# Shaping a nanobody interface, side chain by side chain

The target is the polymerase beta nucleotidyltransferase domain-containing protein from Candidatus Cloacimonetes bacterium HGW-Cloacimonetes-3.

Target sequence: MAESTTKYGIKAEYWTAILSILKSNPQVGEVILYGSRAKGNYKPGSDIDICLKGNELTQSDINSLITKLDELMLPWTIDLSGYNMITNADLIDHIERVGILL

Starting nanobody, numbered sequentially along the chain: QVQLVESGGGLVQAGDSLRLSCAASGRTDSILSLGWFRQAPGKERERVASIDVLESITDYADSVKGRFTISRDNAKRTLYLQMNTLKPEDTAVYYCAAADIIDGLYWGQGTQVTVSS

In silico complex, binder last:
Amino acid sequence: MAESTTKYGIKAEYWTAILSILKSNPQVGEVILYGSRAKGNYKPGSDIDICLKGNELTQSDINSLITKLDELMLPWTIDLSGYNMITNADLIDHIERVGILL
Amino acid sequence: QVQLVESGGGLVQAGDSLRLSCAASGRTDSILSLGWFRQAPGKERERVASIDVLESITDYADSVKGRFTISRDNAKRTLYLQMNTLKPEDTAVYYCAAADIIDGLYWGQGTQVTVSS
């Protein structure tokens, strides 16, 4: 009945579920949206590209969060990266230019 | 707090159709998505189909696309899987799954589908 708010092509209820999972890990600091949804040139089926900041985040943390996100059975692929673990300079530059704090 | 009970499995011939049902009970108001998985002997459990509660967007494994249809009846709290043109490779235990925002995944006990050639 109440109109659902949509941000970056995703209804708020989906964001609530995603963010609840991501923030459940105390090592997660900032949650940054990047990629086409951050740039505004996404399609309905576009991935949800997320970068996590947190100096103590490990690959094990990222893998655990991916598993929990996959359990939501959402219709989009969520691409999850840890900022401190990114080695691709072009990707870092992209996140710095267009990243949106969620 | 969510219970899932599958039904409708059985032994059929290749080319036949079957319809699986999954009755959900308990606290279902925080369920975000529903799905069907299957596990054949000696293989890992795989997703077959899923549907989200908010927009009813469906997704299918490539191996079943065009042959299987997932649907739900919200009033009856029931999830369905219509399986057409069944193949021996579809033989598996089929599981209903529900993704709860708070509690994670709930699973049913499974129902056996056997497709003979």

All structures and binding effects described here are computed, not measured.

## CDR1 and the edges of the site

The first mutant pairs S33L in CDR1 with L105R in CDR3, and predicted affinity is far lower. Originally, the binder's S33 hydrogen-bonds to the backbone of target L72 and M73, while its L105 rests against target E71. The mutant cannot be placed reliably. Leucine may crowd the target backbone, but either mutation could be responsible.

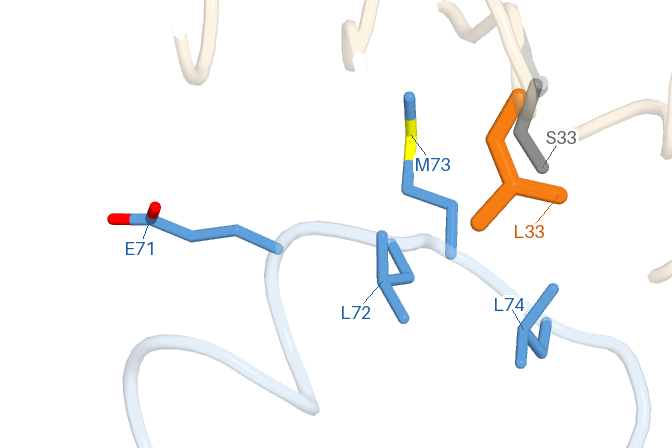
S33L overlaid on the earlier pose near target E71 to L74, with the old side chain gray, the new one orange and target residues blue. The close-ups each come from a single predicted structure, whose polar contacts are dashed; the text follows the consensus of the predictions, so the two can differ.

S33E with L34V also gives far lower predicted affinity. The binder's L34 only grazes target M73, and the mutant has no dependable pose. Glutamate is plausibly too long and too charged for serine's spot, though its effect is not isolated.

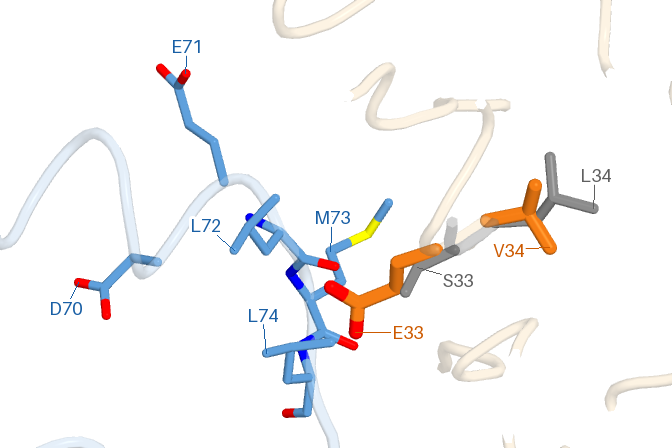
S33E and L34V overlaid on the earlier pose, beside target D70 to L74.

With L54Y in CDR2, predicted affinity is lower. Leucine lies against target E13 and Y14, and tyrosine keeps both while reaching K11. The contacts do not explain the loss.

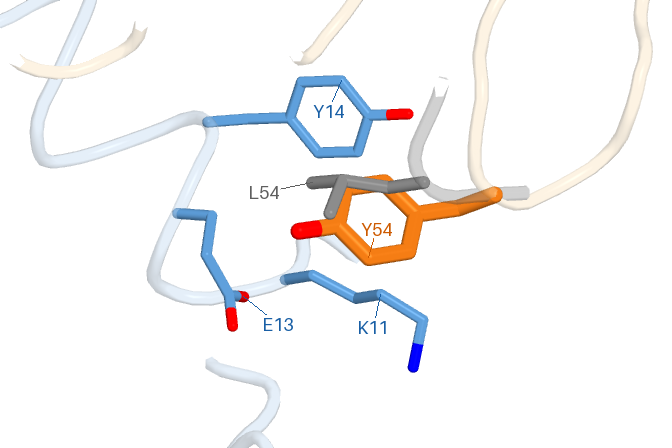
L54Y beside target K11, E13 and Y14.

Combining I101L and L105V in CDR3 raises predicted affinity, making this the best design so far. Residue 101 shifts from target A17 to E13 and T16, and the shorter valine still touches target E71. That glutamate also gains a contact with framework F37 and a salt bridge with framework R45, which may account for the improvement.

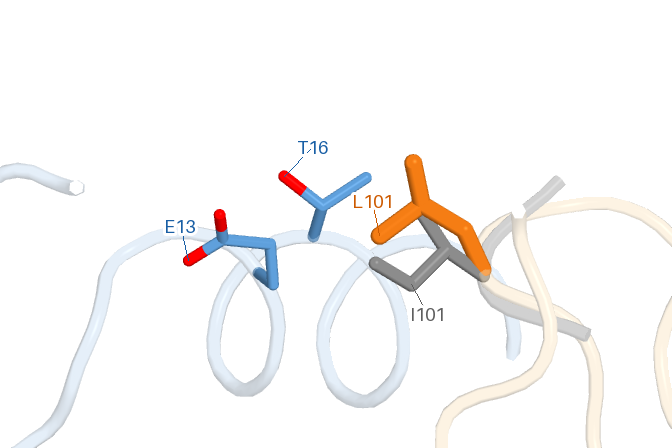
I101L near target E13 and T16, with the old binder overlaid on the new pose.

## CDR1 and CDR2 around target M73 and Y14

S50I in CDR2 lowers predicted affinity. Serine touches target M73, and isoleucine extends to P75 as well. However, the framework contacts with target E71 disappear, as does the salt bridge from binder E55 to target K11. The branched side chain seems to shift the binder at the expense of its charge pairs.

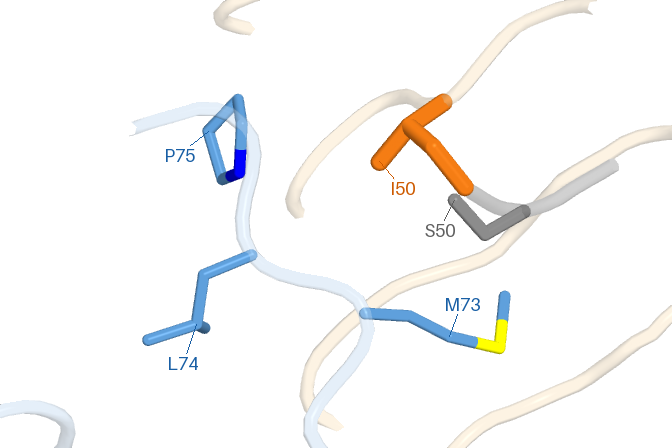
S50I beside target M73, L74 and P75.

L54M leaves predicted affinity about the same, so leucine stays. Flexible, nonpolar methionine preserves the contacts with target E13 and Y14 and adds K11, without evident benefit.

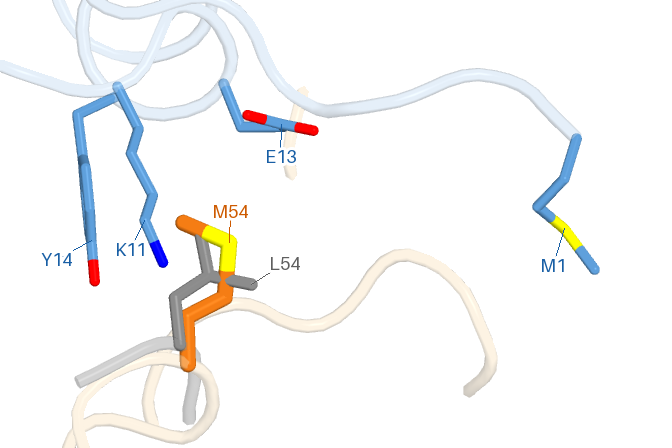
L54M among target M1, K11, E13 and Y14.

For G35L in CDR1 together with S50T, predicted affinity is far lower. Both original residues sit by target M73, the glycine only just reaching it, and no reliable binding pose emerges for the mutant. Their combined extra bulk may take space that the methionine needs.

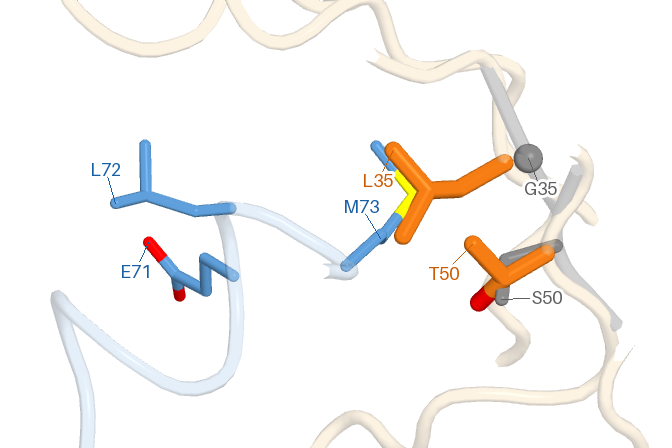
G35L and S50T overlaid on the earlier pose, near target E71, L72 and M73.

S33W alone sends predicted affinity far lower. The largest side chain replaces a serine tucked against the backbone of target L72 and M73, and the complex becomes uncertain. Like the leucine and glutamate mutants, this suggests that position 33 has little room.

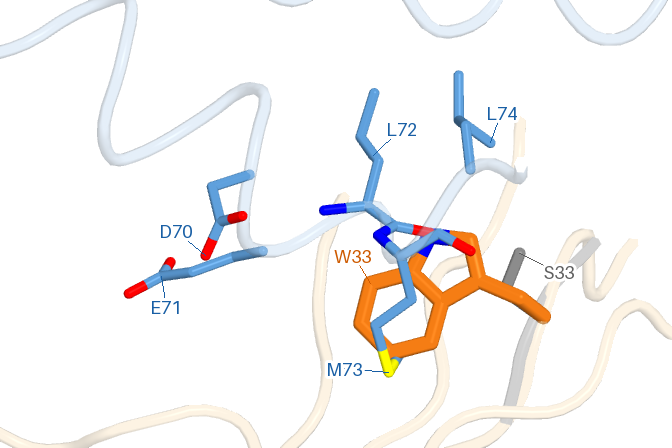
S33W overlaid on the earlier pose, beside target D70 to L74.

Pairing S33G with L54Y yields lower predicted affinity. Glycine gives up serine's hydrogen bonds and most of its contact with target M73. Tyrosine again reaches target K11, which loses its salt bridge to binder E55. Since L54Y is unfavorable alone, glycine's share is unclear.

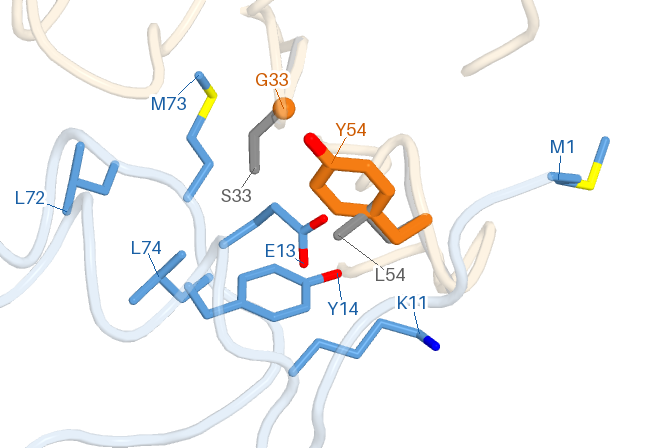
S33G and L54Y with target K11, E13, Y14 and L72 to L74.

## CDR3 along the target helices

Predicted affinity is essentially unchanged by S30G with I102L, and neither is kept. CDR1 position 30 has no lasting target contact either way. At 102, isoleucine brushes target T16 and S20, while the leucine mutant makes a backbone hydrogen bond to S20 that brings no clear gain.

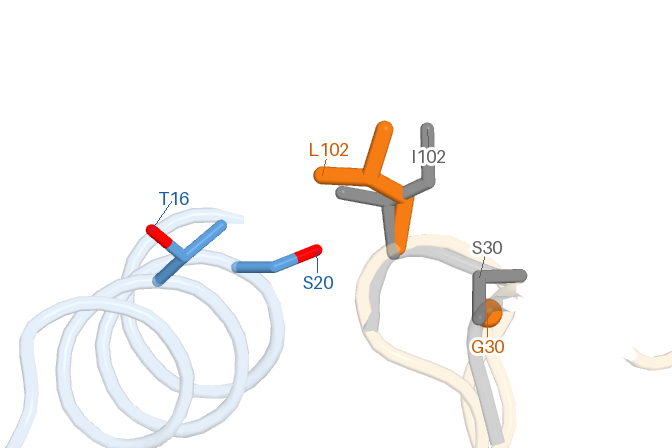
I102L and S30G, with target T16 and S20.

L101I with V105R also leaves predicted affinity level, and the pair is dropped. Isoleucine touches target T16 and A17 instead of E13 and T16. Arginine keeps valine's contact with target E71 and adds M73, but binder F37 and R45 lose hold of that glutamate. Gains and losses may cancel.

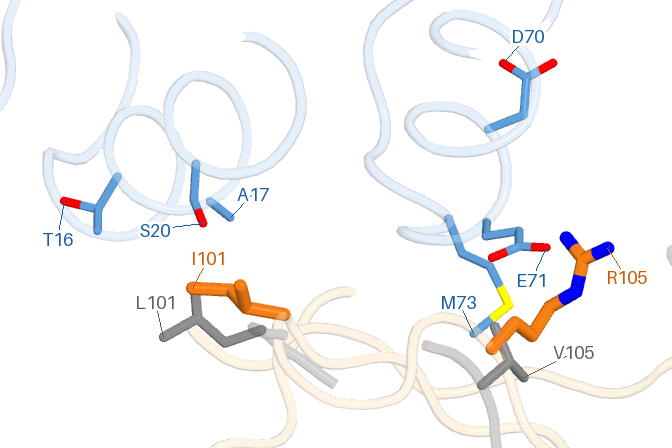
L101I and V105R near target T16, A17, E71 and M73, with the old binder overlaid on the new pose.

L101I by itself gives higher predicted affinity and is carried forward. Both isomers touch target E13 and T16, so the contacts offer no explanation, though isoleucine's branching may fit better. The best design so far now differs from the start only by L105V, which identifies valine as the source of the earlier gain.

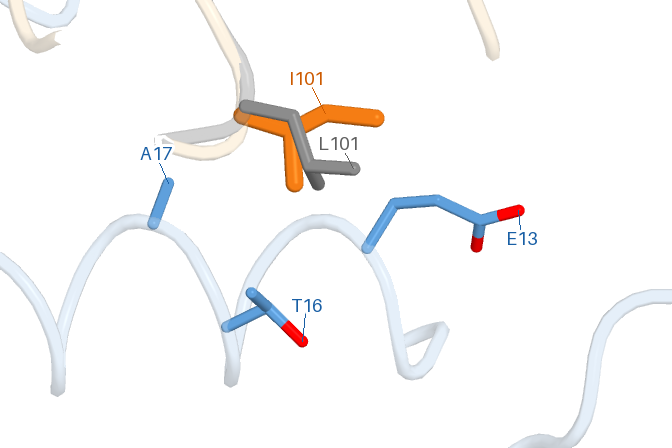
L101I beside target E13, T16 and A17.

## The polar side chains of CDR1 and CDR2

With S33A and S56G, predicted affinity holds steady, and the pair is not adopted. Alanine stays against target M73 without serine's hydrogen bonds, while CDR2 position 56 makes no persistent contact before or after. Small size may matter more at 33 than the hydroxyl does.

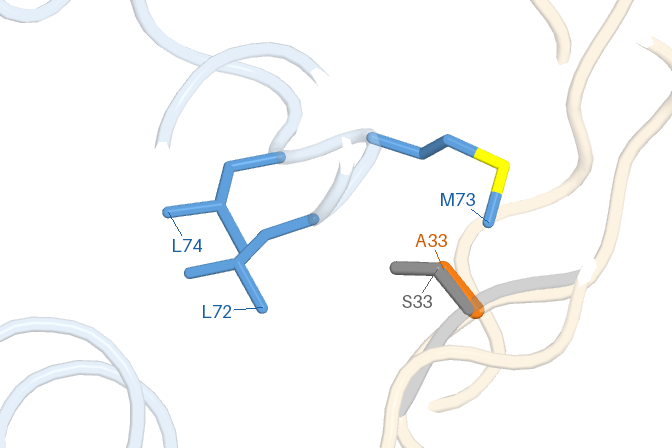
S33A beside target L72, M73 and L74.

The CDR2 mutant D52M plus E55W has far lower predicted affinity. Methionine retains contact with target P75 but loses aspartate's hydrogen bond to Y14. Tryptophan lies against target K11 and Y14 but cannot replace glutamate's salt bridge to the lysine. Binder L54 and I57 lose contacts too, so nonpolar bulk appears a poor substitute for this polar pair.

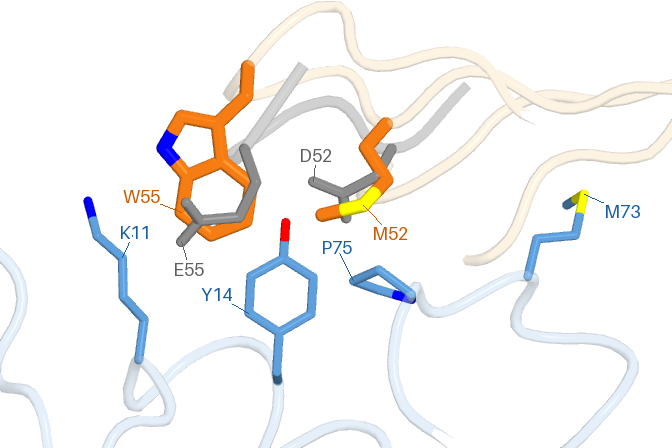
D52M and E55W with target K11, Y14, M73 and P75.

## Between target S20 and the E71 to M73 stretch

I102T and G104L together make predicted affinity far lower. In the best design so far, I102 has a backbone hydrogen bond to target S20, which threonine only skims. Leucine at 104, like glycine, finds no stable partner. Binder D103 gains contacts with target S20 and I21, suggesting an unfavorable rearrangement of CDR3.

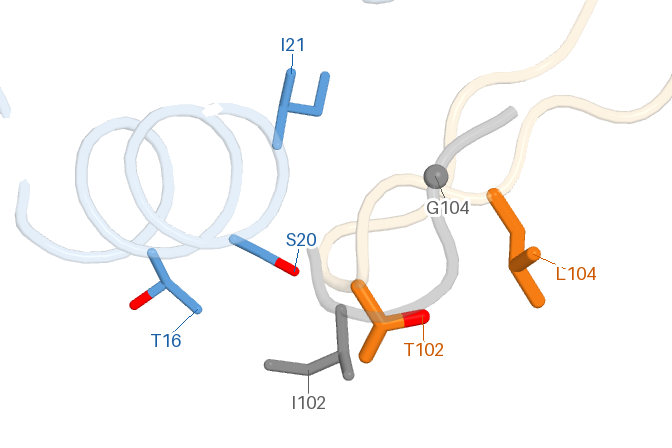
I102T and G104L near target T16, S20 and I21.

S33A combined with I102Y produces higher predicted affinity, and both mutations join the best design so far. Alanine again touches target M73 without hydrogen bonding. Tyrosine keeps the backbone hydrogen bond to target S20 and adds contact with T16, while binder I101 gains a backbone-to-backbone hydrogen bond with target A17. The new contacts point toward the broad aromatic side chain, although no mutant tests it alone.

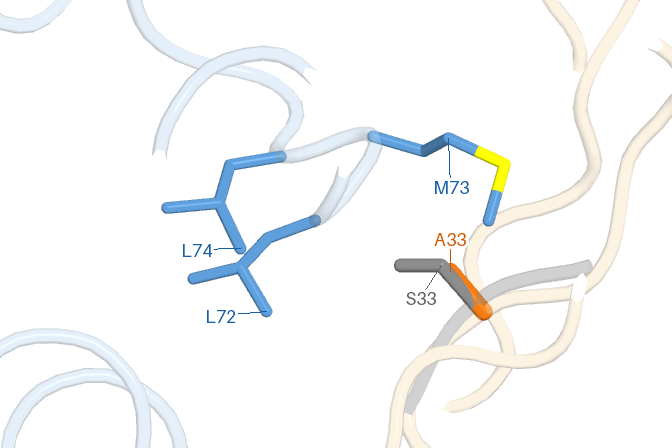
S33A next to target L72, M73 and L74.

For V105R alone, predicted affinity is far lower. Valine nestles against target E71 and L72, whereas arginine leaves L72, reaches K68 and forms a salt bridge with E71. Meanwhile, CDR3 loses its hydrogen bonds to target A17 and S20. The new charge pair apparently cannot pay for a less well seated loop.

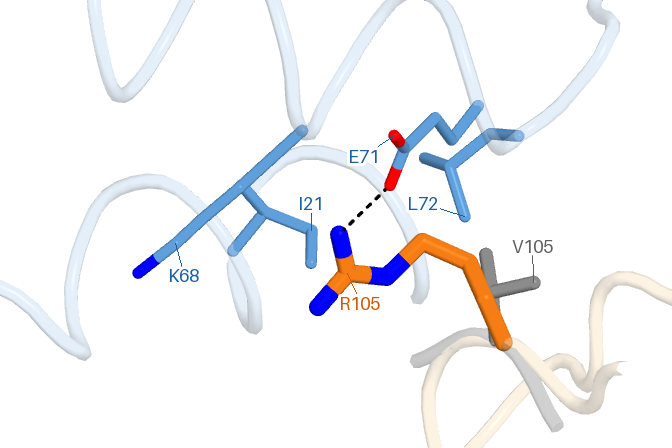
V105R among target I21, K68, E71 and L72.

A99V in CDR3 brings predicted affinity lower. Both residues touch target L72, but with valine the same hydrogen bonds to target A17 and S20 vanish, and binder V105 parts from target L72. Even modest added bulk may lever the loop away.

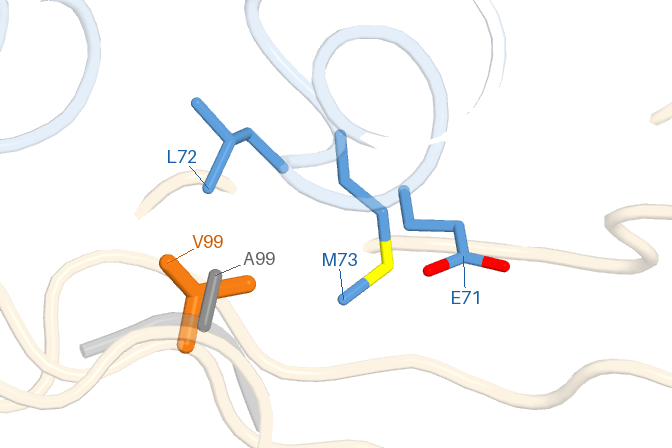
A99V beside target E71, L72 and M73.

G104Y results in far lower predicted affinity. Glycine lightly brushes target I21, while tyrosine makes no consistent contact. Binder F37 loses target E71, and binder I101 loses target T16. As the G104L pair also suggests, the loop may depend on glycine's compactness or backbone freedom.

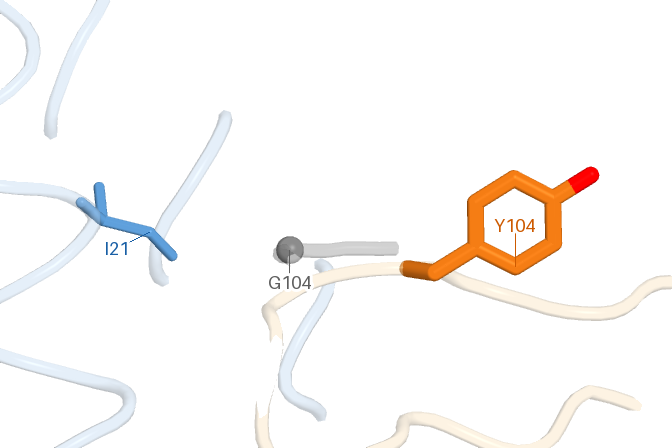
G104Y near target I21.

## The whole interface

The best design overall carries S33A, I102Y and L105V, and its predicted affinity is far higher than the starting nanobody's, with a confidently modelled interface.

Final sequence: QVQLVESGGGLVQAGDSLRLSCAASGRTDSILALGWFRQAPGKERERVASIDVLESITDYADSVKGRFTISRDNAKRTLYLQMNTLKPEDTAVYYCAAADIYDGVYWGQGTQVTVSS

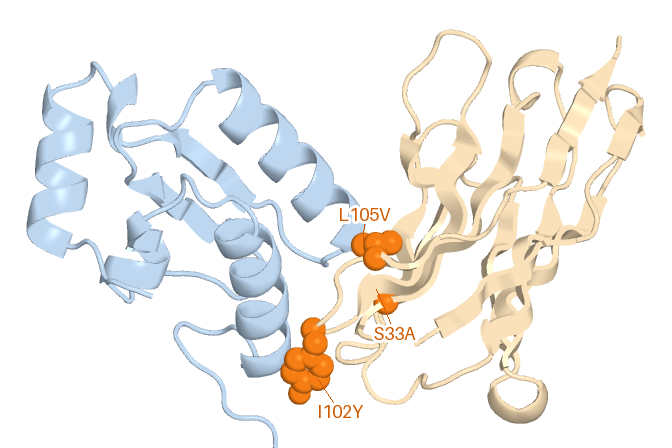
The final complex, with the target pale blue, the binder pale orange and the side chains changed by S33A, I102Y and L105V as orange spheres.

Around target L72 and M73, the predictions favor small binder residues: alanine or serine at 33, serine at 50, alanine at 99 and probably glycine at 35. Near target K11 and Y14, they favor the acidic binder pair D52 and E55, which supply a hydrogen bond and a salt bridge, with leucine or methionine at 54.

Along the target helix from E13 to S20, the preferred arrangement is isoleucine at 101, tyrosine at 102 and glycine at 104. Beside target E71, a compact valine at 105 does best, with framework F37 and R45 also engaging the glutamate.

The predictions argue against bulk at 33, 50, 99 or 104, tyrosine at 54, arginine at 105 and a nonpolar replacement of the acidic pair. On this target, they favor side chains that leave existing hydrogen bonds and salt bridges in place over those that trade them for extra contact.